Binding this response regulator means handling two kinds of chemistry side by side. The site mixes nonpolar helix surfaces and an exposed tyrosine with acidic side chains and open stretches of backbone, polar groups that are costly to strip of water unless they receive new partners. The binder here is a nanobody. Its interfaces are generated by a model, and all binding effects are predicted from them rather than measured.

The target sequence: MKSYKYIDVLIAEDDYLVSKMIRGKLEQTGFTIVGEAADGRQAVDMTLLMQPDVVLMDIEMPTMGGLEAAEEIQRNAPTPVVILTAYDTPELIVKASEVGVGAYLRKPPHARDLESAITVALARFGDLMEMARLNEALQQSNAELQTALNQIQTLKGLLPICAQCKKIRDDKGYWHEVEVYIREHSDADFSHGLCPHCLRALYPDFYSGTG

The starting nanobody: EVQLVESGGGLVQPGGSLRLSCAASGFTIRAYRMSWVRQAPGKGLEWIGRITTRGYKRYNPSLKSLVTISRDNSKNTLYLQMNSLRAEDTATYYCAREFPFGRGRVDRLGDFMDYWGQGTTVTVSS

Structure prediction before any mutation:
Amino acid sequence: MKSYKYIDVLIAEDDYLVSKMIRGKLEQTGFTIVGEAADGRQAVDMTLLMQPDVVLMDIEMPTMGGLEAAEEIQRNAPTPVVILTAYDTPELIVKASEVGVGAYLRKPPHARDLESAITVALARFGDLMEMARLNEALQQSNAELQTALNQIQTLKGLLPICAQCKKIRDDKGYWHEVEVYIREHSDADFSHGLCPHCLRALYPDFYSGTG
Amino acid sequence: EVQLVESGGGLVQPGGSLRLSCAASGFTIRAYRMSWVRQAPGKGLEWIGRITTRGYKRYNPSLKSLVTISRDNSKNTLYLQMNSLRAEDTATYYCAREFPFGRGRVDRLGDFMDYWGQGTTVTVSS
Repeated sequence: MKSYKYIDVLIAEDDYLVSKMIRGKLEQTGFTIVGEAADGRQAVDMTLLMQPDVVLMDIEMPTMGGLEAAEEIQRNAPTPVVILTAYDTPELIVKASEVGVGAYLRKPPHARDLESAITVALARFGDLMEMARLNEALQQSNAELQTALNQIQTLKGLLPICAQCKKIRDDKGYWHEVEVYIREHSDADFSHGLCPHCLRALYPDFYSGTG
Repeated sequence: EVQLVESGGGLVQPGGSLRLSCAASGFTIRAYRMSWVRQAPGKGLEWIGRITTRGYKRYNPSLKSLVTISRDNSKNTLYLQMNSLRAEDTATYYCAREFPFGRGRVDRLGDFMDYWGQGTTVTVSS
């Protein structure tokens, strides 16, 4: 038999005898019970404090029910939750799925069922957290790649130019003279002369009526 | 880079006491659950205990009366105090940073740890 003594289990069950029965079966299997909560509010508070690896949560408890508690745990301190229920109606299954609990067991559970449910819930939650971490890393890498690609393509595409003053807007939102922008973002440089139109306008005495 | 460096091991007489240190770098020790684990010669890994980010402590029941885990967040250091040492406490002692979820087999101690120290050896002998 494998040892589970490093795995911390919180039991949330308002019936003392049921709670002790579950504790006994978990201890038989080798799990460590870090606490027993008698209602959903206690279960949430103890989860935040003790950071158990898994919470066994009865659905029907006074003050705060198990699904409400599971929802708050998933929102505020994500922890694998295994729901214990006397009934598994279709409505209950849909609601539990919407909350995102890791597994369900009918009461009374056998020790083998507890071991299996806890093991699967831990593995599933671990996979979900790994996927979330990998997705975040992928999104960051993708953003960096897009930034690098945009820098390579700055002078190949459309340049944002002011329709009135003809300045070019850089990728930081600052506006620059065309000559400054091109010089700073390419190997190009400029030579200066006068087009025929401007030459006639500046030196009309030399070029009047030319054709 | 994440590093864990244990120190404070050595030879101690039966009945003696010893405090091991684990200096962490590359991360803030307060942000993670941290564990102590030991391995006696020719034996498997034995979990000693953990301290949570909020300071809650859990111990292996067989070792609970012999050990105390603490940390000093200002020094980024984890401690293991051991008292009334016996010959069977001879082992290499490791600190480990806990990864909150396993990477496969959840019935193995190492599936909960992502970084380990090199270990410090404690020998209990007359």

Numbering runs sequentially along each chain and follows no antibody scheme. At the start, binder R33 in CDR1 and R50 in CDR2 both pair with target D53, and R50 also with target D8. Other CDR2 residues lie along target L48, M50 and Q51, while CDR3 gathers around target Y6 and reaches the helix bearing L122 and F125.

The first variant, R33→N + T52→E, ranks far worse than the start. Binder R33 had offered a salt bridge to target D53 and a hydrogen bond to the Q51 backbone, while binder T52 rested against Q51. The variant cannot be placed reliably, so its contacts are unknown. Removing a cation and adding an anion near an aspartate is plausibly unfavorable, but the effects cannot be separated.

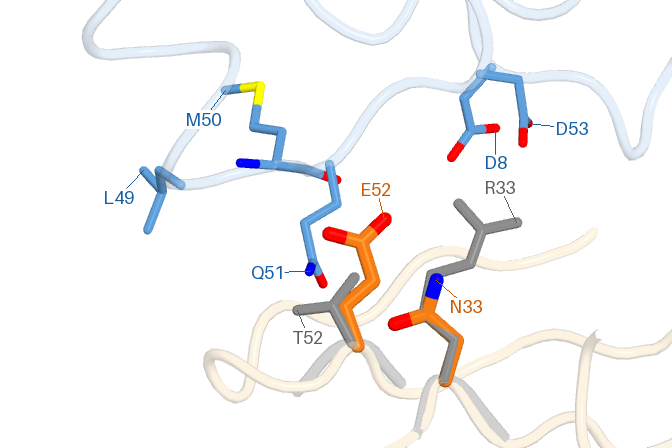
R33→N + T52→E is laid onto the earlier pose near target D8, Q51 and D53, with old side chains gray, new ones orange and target residues blue. In every panel, a dashed line is a polar contact in that particular model; some don't hold up in repeat predictions, and the text doesn't count them.

F101→Y + V106→P is a predicted gain and becomes the best design so far. Binder Y101 stays against target F125 and G126 and exchanges P80 for M129. Binder P106 keeps valine's contacts, including a backbone hydrogen bond to target Y6, and adds target Y4. Proline may also stiffen the loop, although neither substitution can claim the gain alone.

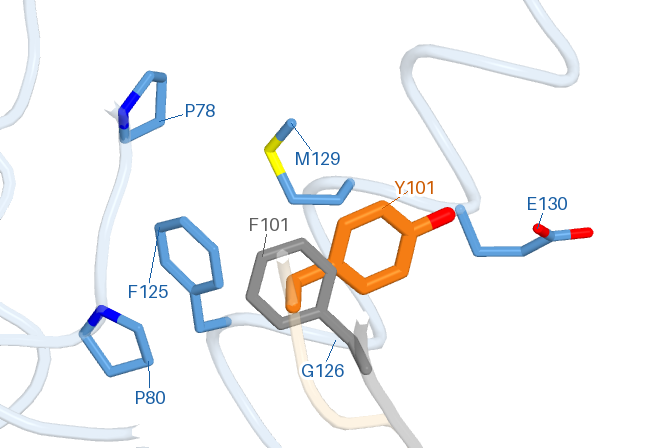
F101→Y is shown among target P80, F125, G126, M129 and E130.

R58→Y + R103→Y scores below that design. Binder R58 had paired with target D8, and binder R103 with target E130. Both salt bridges vanish and the nanobody adopts a different pose, with Y58 at target Q51 and Y103 near target E13, D14 and Y16. The arginines may help set the orientation.

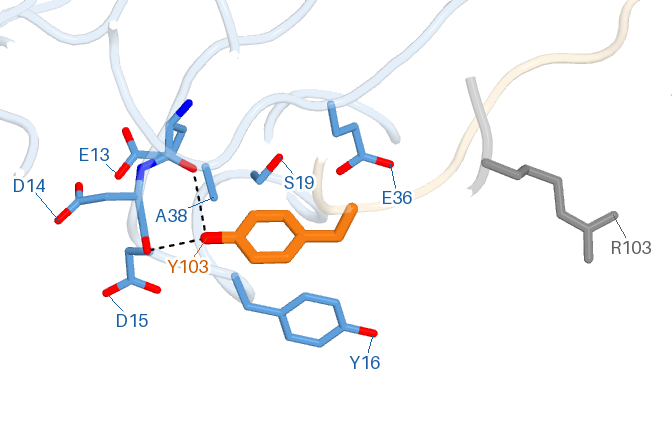
R103→Y appears near target E13, D14 and Y16, with the old binder laid onto the new pose.

R30→S + A31→S is predicted to be helpful, and both serines are carried forward. Neither CDR1 position touches the target consistently, before or after, so the contacts leave this gain unexplained.

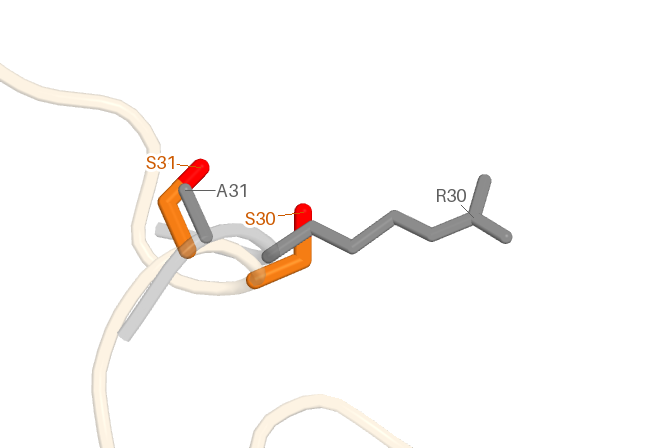
R30→S + A31→S is shown with no target residue close enough to draw.

R108→S is a predicted loss. Binder R108 had hydrogen-bonded to target Y6 through its backbone, whereas serine makes no lasting contact. Binder R50 and R58 also lose their bonds to the target backbone. Since serine has the same main-chain atoms, the arginine side chain probably acts indirectly, by supporting the loop's shape.

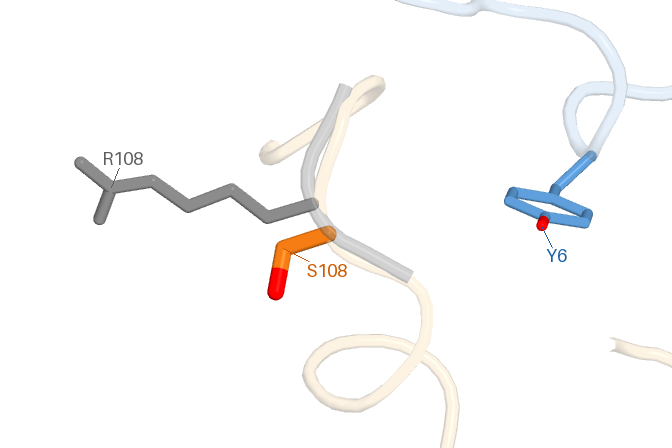
R108→S is shown beside target Y6.

With R50→L, the design ranks far worse. Binder R50 had combined a salt bridge to target D8 with a hydrogen bond to the Y6 backbone. Leucine can supply neither and only grazes D8. Binder R33 picks up a bridge to D8, but binder P106 loses its bond to Y6, suggesting that R50 also holds neighboring contacts in register.

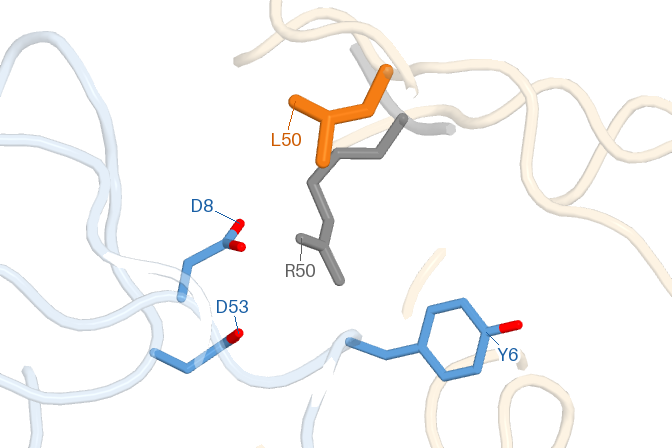
R50→L is shown with target Y6, D8 and D53.

R33→Q + Y56→I is predicted to be harmful. Neutral glutamine gives up the salt bridge to target D53 and the bond to the Q51 backbone. In CDR2, isoleucine still meets target M50 but loses tyrosine's reach to L49. Binder R50 gains a bridge to D53, apparently too little to offset the combined changes.

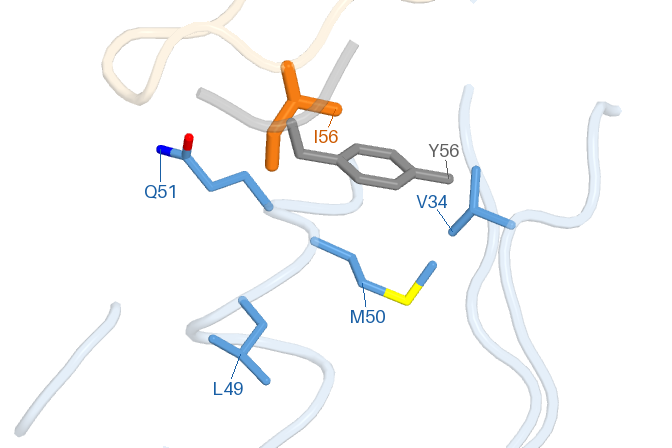
Y56→I is shown near target V34, L49, M50 and Q51.

F112→M is predicted to be harmless, but brings no gain and is not kept. The phenylalanine in CDR3 lies against target Y6 and I7, and methionine retains Y6, while binder P106 and D107 add contacts. A flexible nonpolar side chain seems an adequate stand-in for the ring.

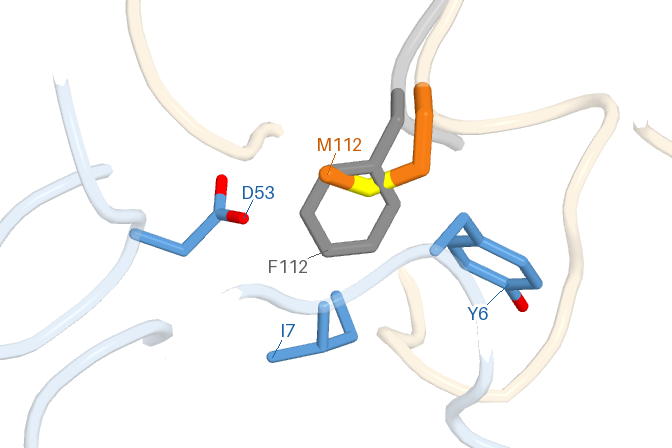
F112→M is shown beside target Y6, I7 and D53.

R103→P ranks worse. The binder trades its salt bridge to target E130 for proline contacts with target D53 and L122, and its R50 and R58 lose their bonds to the target backbone. Either the missing charge or proline's constraint on CDR3 could be responsible.

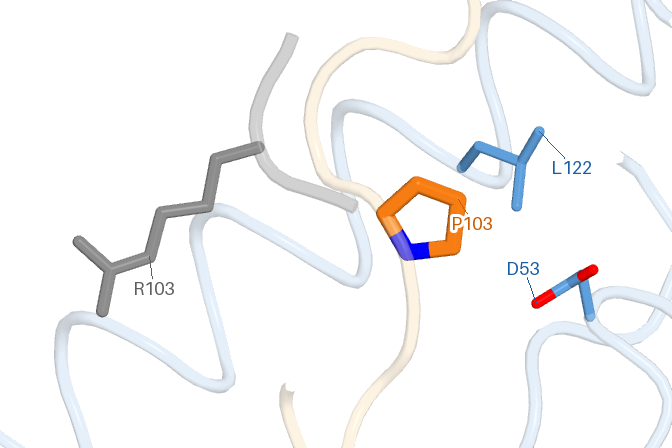
R103→P appears near target D53 and L122, with the old binder laid onto the new pose.

T52→L scores below the best design so far. Threonine had sat against target Q51, whereas leucine only brushes M50 and Q51, and neighboring binder T53 loses its backbone bond to Q51. The longer side chain seems to fit poorly, easing this part of CDR2 away from the surface.

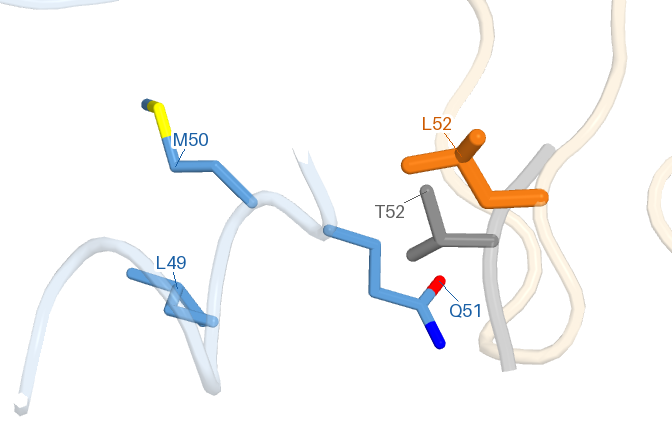
T52→L is shown with target L49, M50 and Q51.

R103→E + L109→I is a large predicted loss. Glutamate forfeits the bridge to target E130, which it would be expected to repel, and finds no stable partner. Binder I109 still touches target Y6 but lacks leucine's backbone bond to it, and binder P106 loses its own. Charge reversal and altered loop geometry may both contribute.

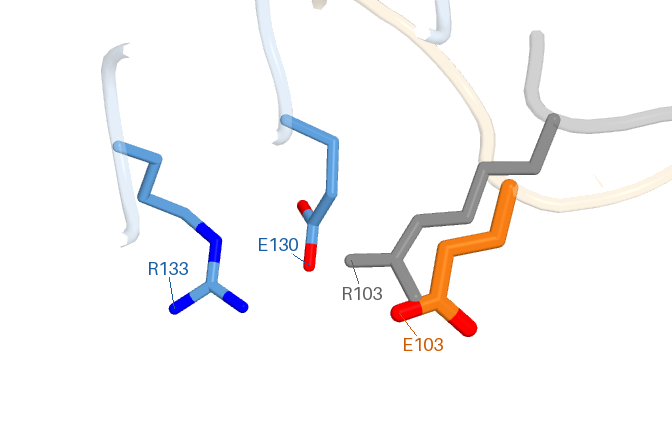
R103→E is shown near target E130 and R133.

F99→M leaves the ranking essentially unchanged and is not retained. Neither side chain at this CDR3 position makes a persistent contact with the target, which fits the neutral outcome.

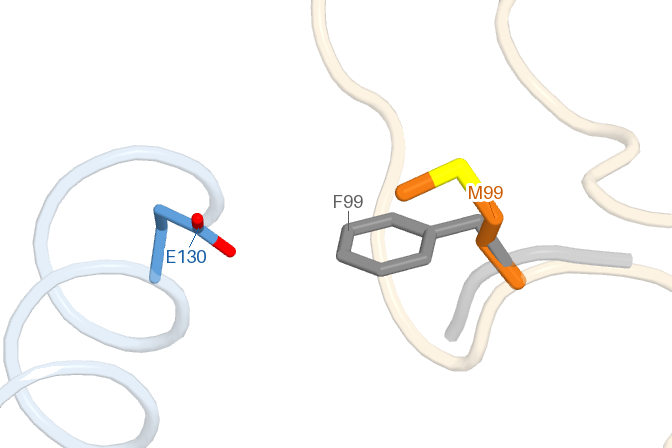
F99→M is shown with target E130.

For R33→K + D107→E, the prediction is a loss. Lysine preserves arginine's contacts with target Q51 and D53, and either acid at binder position 107 only skims the target's N-terminal segment. The contacts offer no clear explanation.

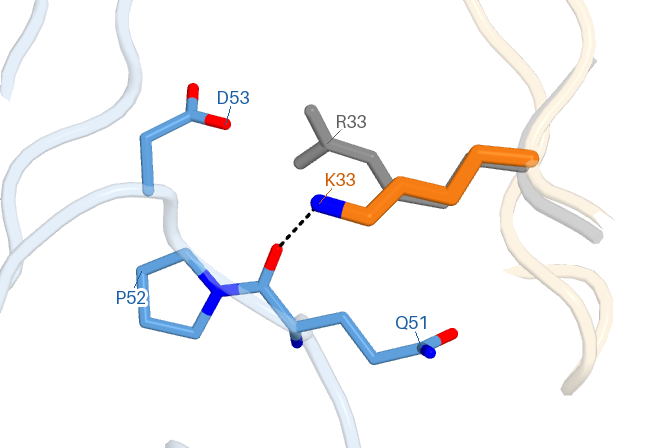
R33→K is shown beside target Q51, P52 and D53.

R33→Q + F112→M scores far below the best design so far. Glutamine loses the bridge to target D53 and scarcely reaches Q51, while methionine keeps target Y6 but not I7. Hydrogen bonds from binder R58 and P106 also disappear. Because F112→M alone is predicted to be harmless, the loss of R33 is the likelier cause, though the substitutions may compound each other.

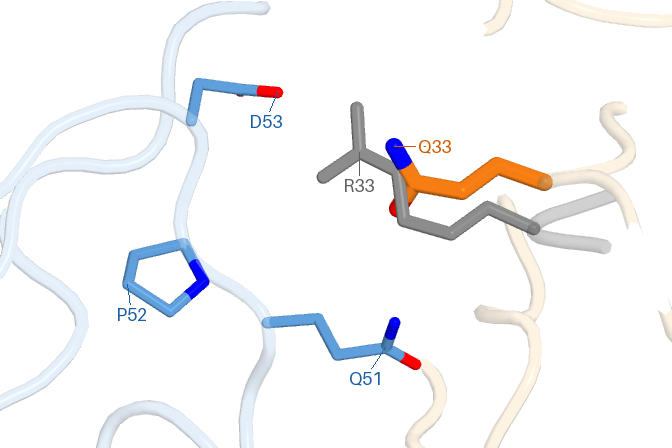
R33→Q is shown beside target Q51, P52 and D53.

T53→R ranks about level and is set aside. Arginine loses threonine's side-chain hydrogen bond to target Q51 but keeps the backbone bond and close contact. At this binder position, main-chain placement appears to matter more than side-chain identity.

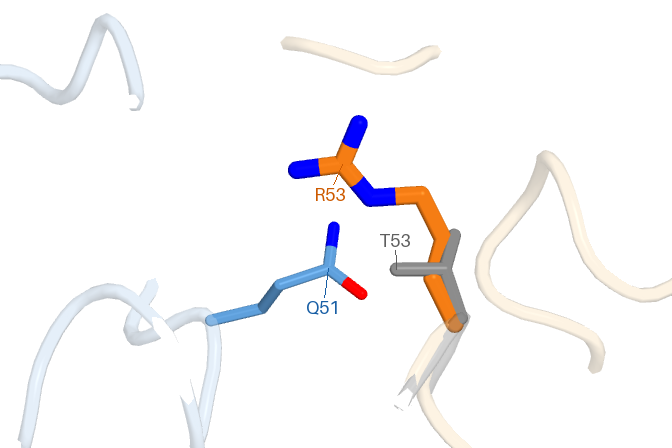
T53→R is shown with target Q51.

T52→V ranks better and joins the best design so far. Valine has nearly the shape of threonine, with a methyl in place of the hydroxyl, and it keeps the contact with target Q51 while adding M50. Given the predicted loss with leucine, the position seems to reward nonpolar surface only within a compact shape.

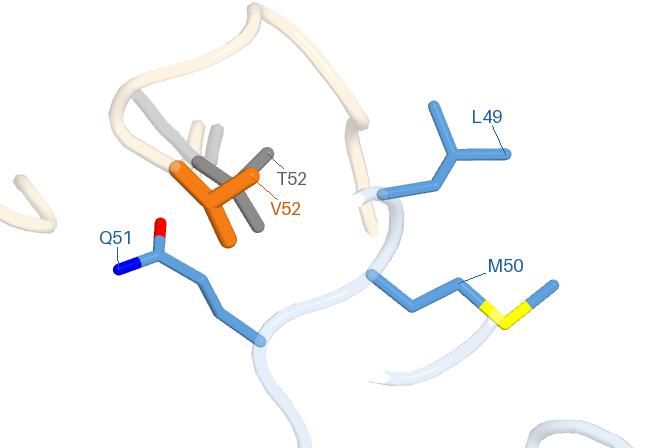
T52→V is shown with target L49, M50 and Q51.

Against this design, R33→K + V52→T is predicted to be harmful. Lysine again reproduces arginine's contacts, while threonine hydrogen-bonds to target Q51 but lets go of M50. Undoing the valine gain could account for the result, so the effect of lysine itself remains unresolved.

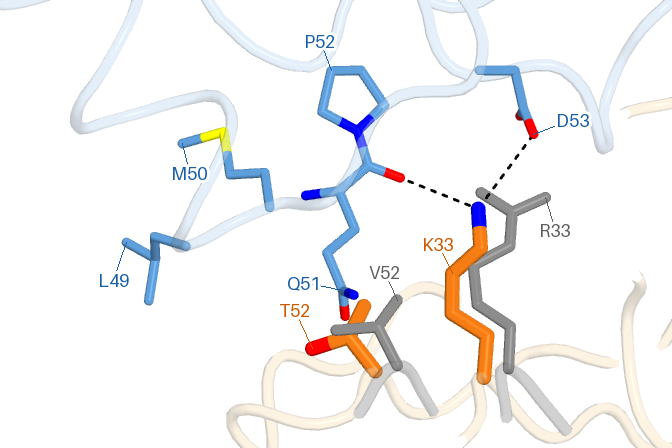
R33→K + V52→T is shown near target M50, Q51 and D53.

G102→R makes no appreciable difference to the ranking and is not carried forward. Glycine in CDR3 hardly meets target L122 and G126, whereas arginine bridges to target D53, bonds to the Y6 backbone and leans on L122. The cost of desolvating and ordering a long charged side chain may cancel these additions.

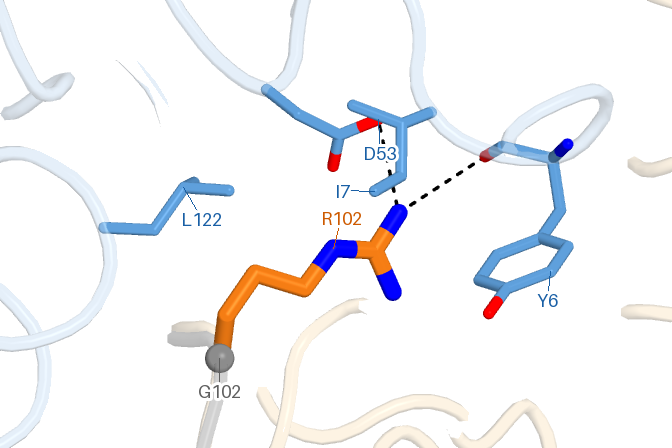
G102→R is shown among target Y6, I7, D53 and L122.

The best design overall carries R30→S + A31→S + T52→V + F101→Y + V106→P. It ranks far better than the start, and its interface is predicted with confidence.

Its sequence: EVQLVESGGGLVQPGGSLRLSCAASGFTISSYRMSWVRQAPGKGLEWIGRIVTRGYKRYNPSLKSLVTISRDNSKNTLYLQMNSLRAEDTATYYCAREFPYGRGRPDRLGDFMDYWGQGTTVTVSS

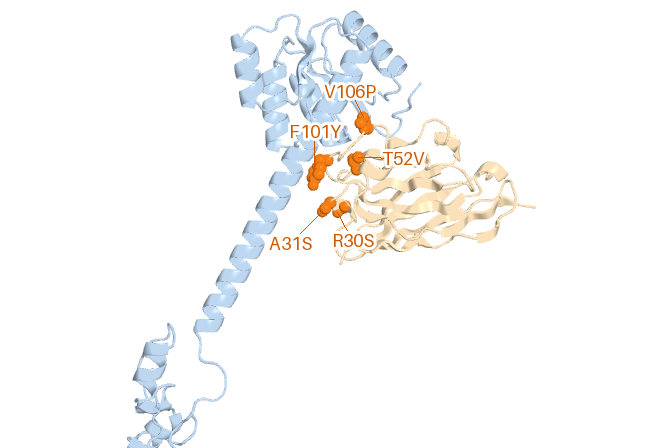
The final complex shows the target in pale blue and the binder in pale orange, with side chains that differ from the start as orange spheres.

For this target, the predictions favor arginines placed to meet its acids: binder R50 and R58 at target D8, binder R33 at target D53, and binder R103 at target E130. Single substitutions support R50 and R103 directly, while the evidence for R33 and R58 comes from paired changes. Binder R33, R50 and R58 also bond to the target backbone, but an extra arginine at position 53 or 102 brings no predicted benefit.

Around these charges, the favored binder has a compact nonpolar valine at 52 against target M50 and Q51, and a CDR3 whose backbone at 106, 108 and 109 engages target Y6. Binder Y101 and P106, favored as a pair, cover the target helix from T119 to E130, and either phenylalanine or methionine serves at binder position 112. The predictions argue against neutralizing or reversing the paired arginines, lengthening residue 52 to leucine, and making loop substitutions that loosen the hydrogen bonds around target Y6.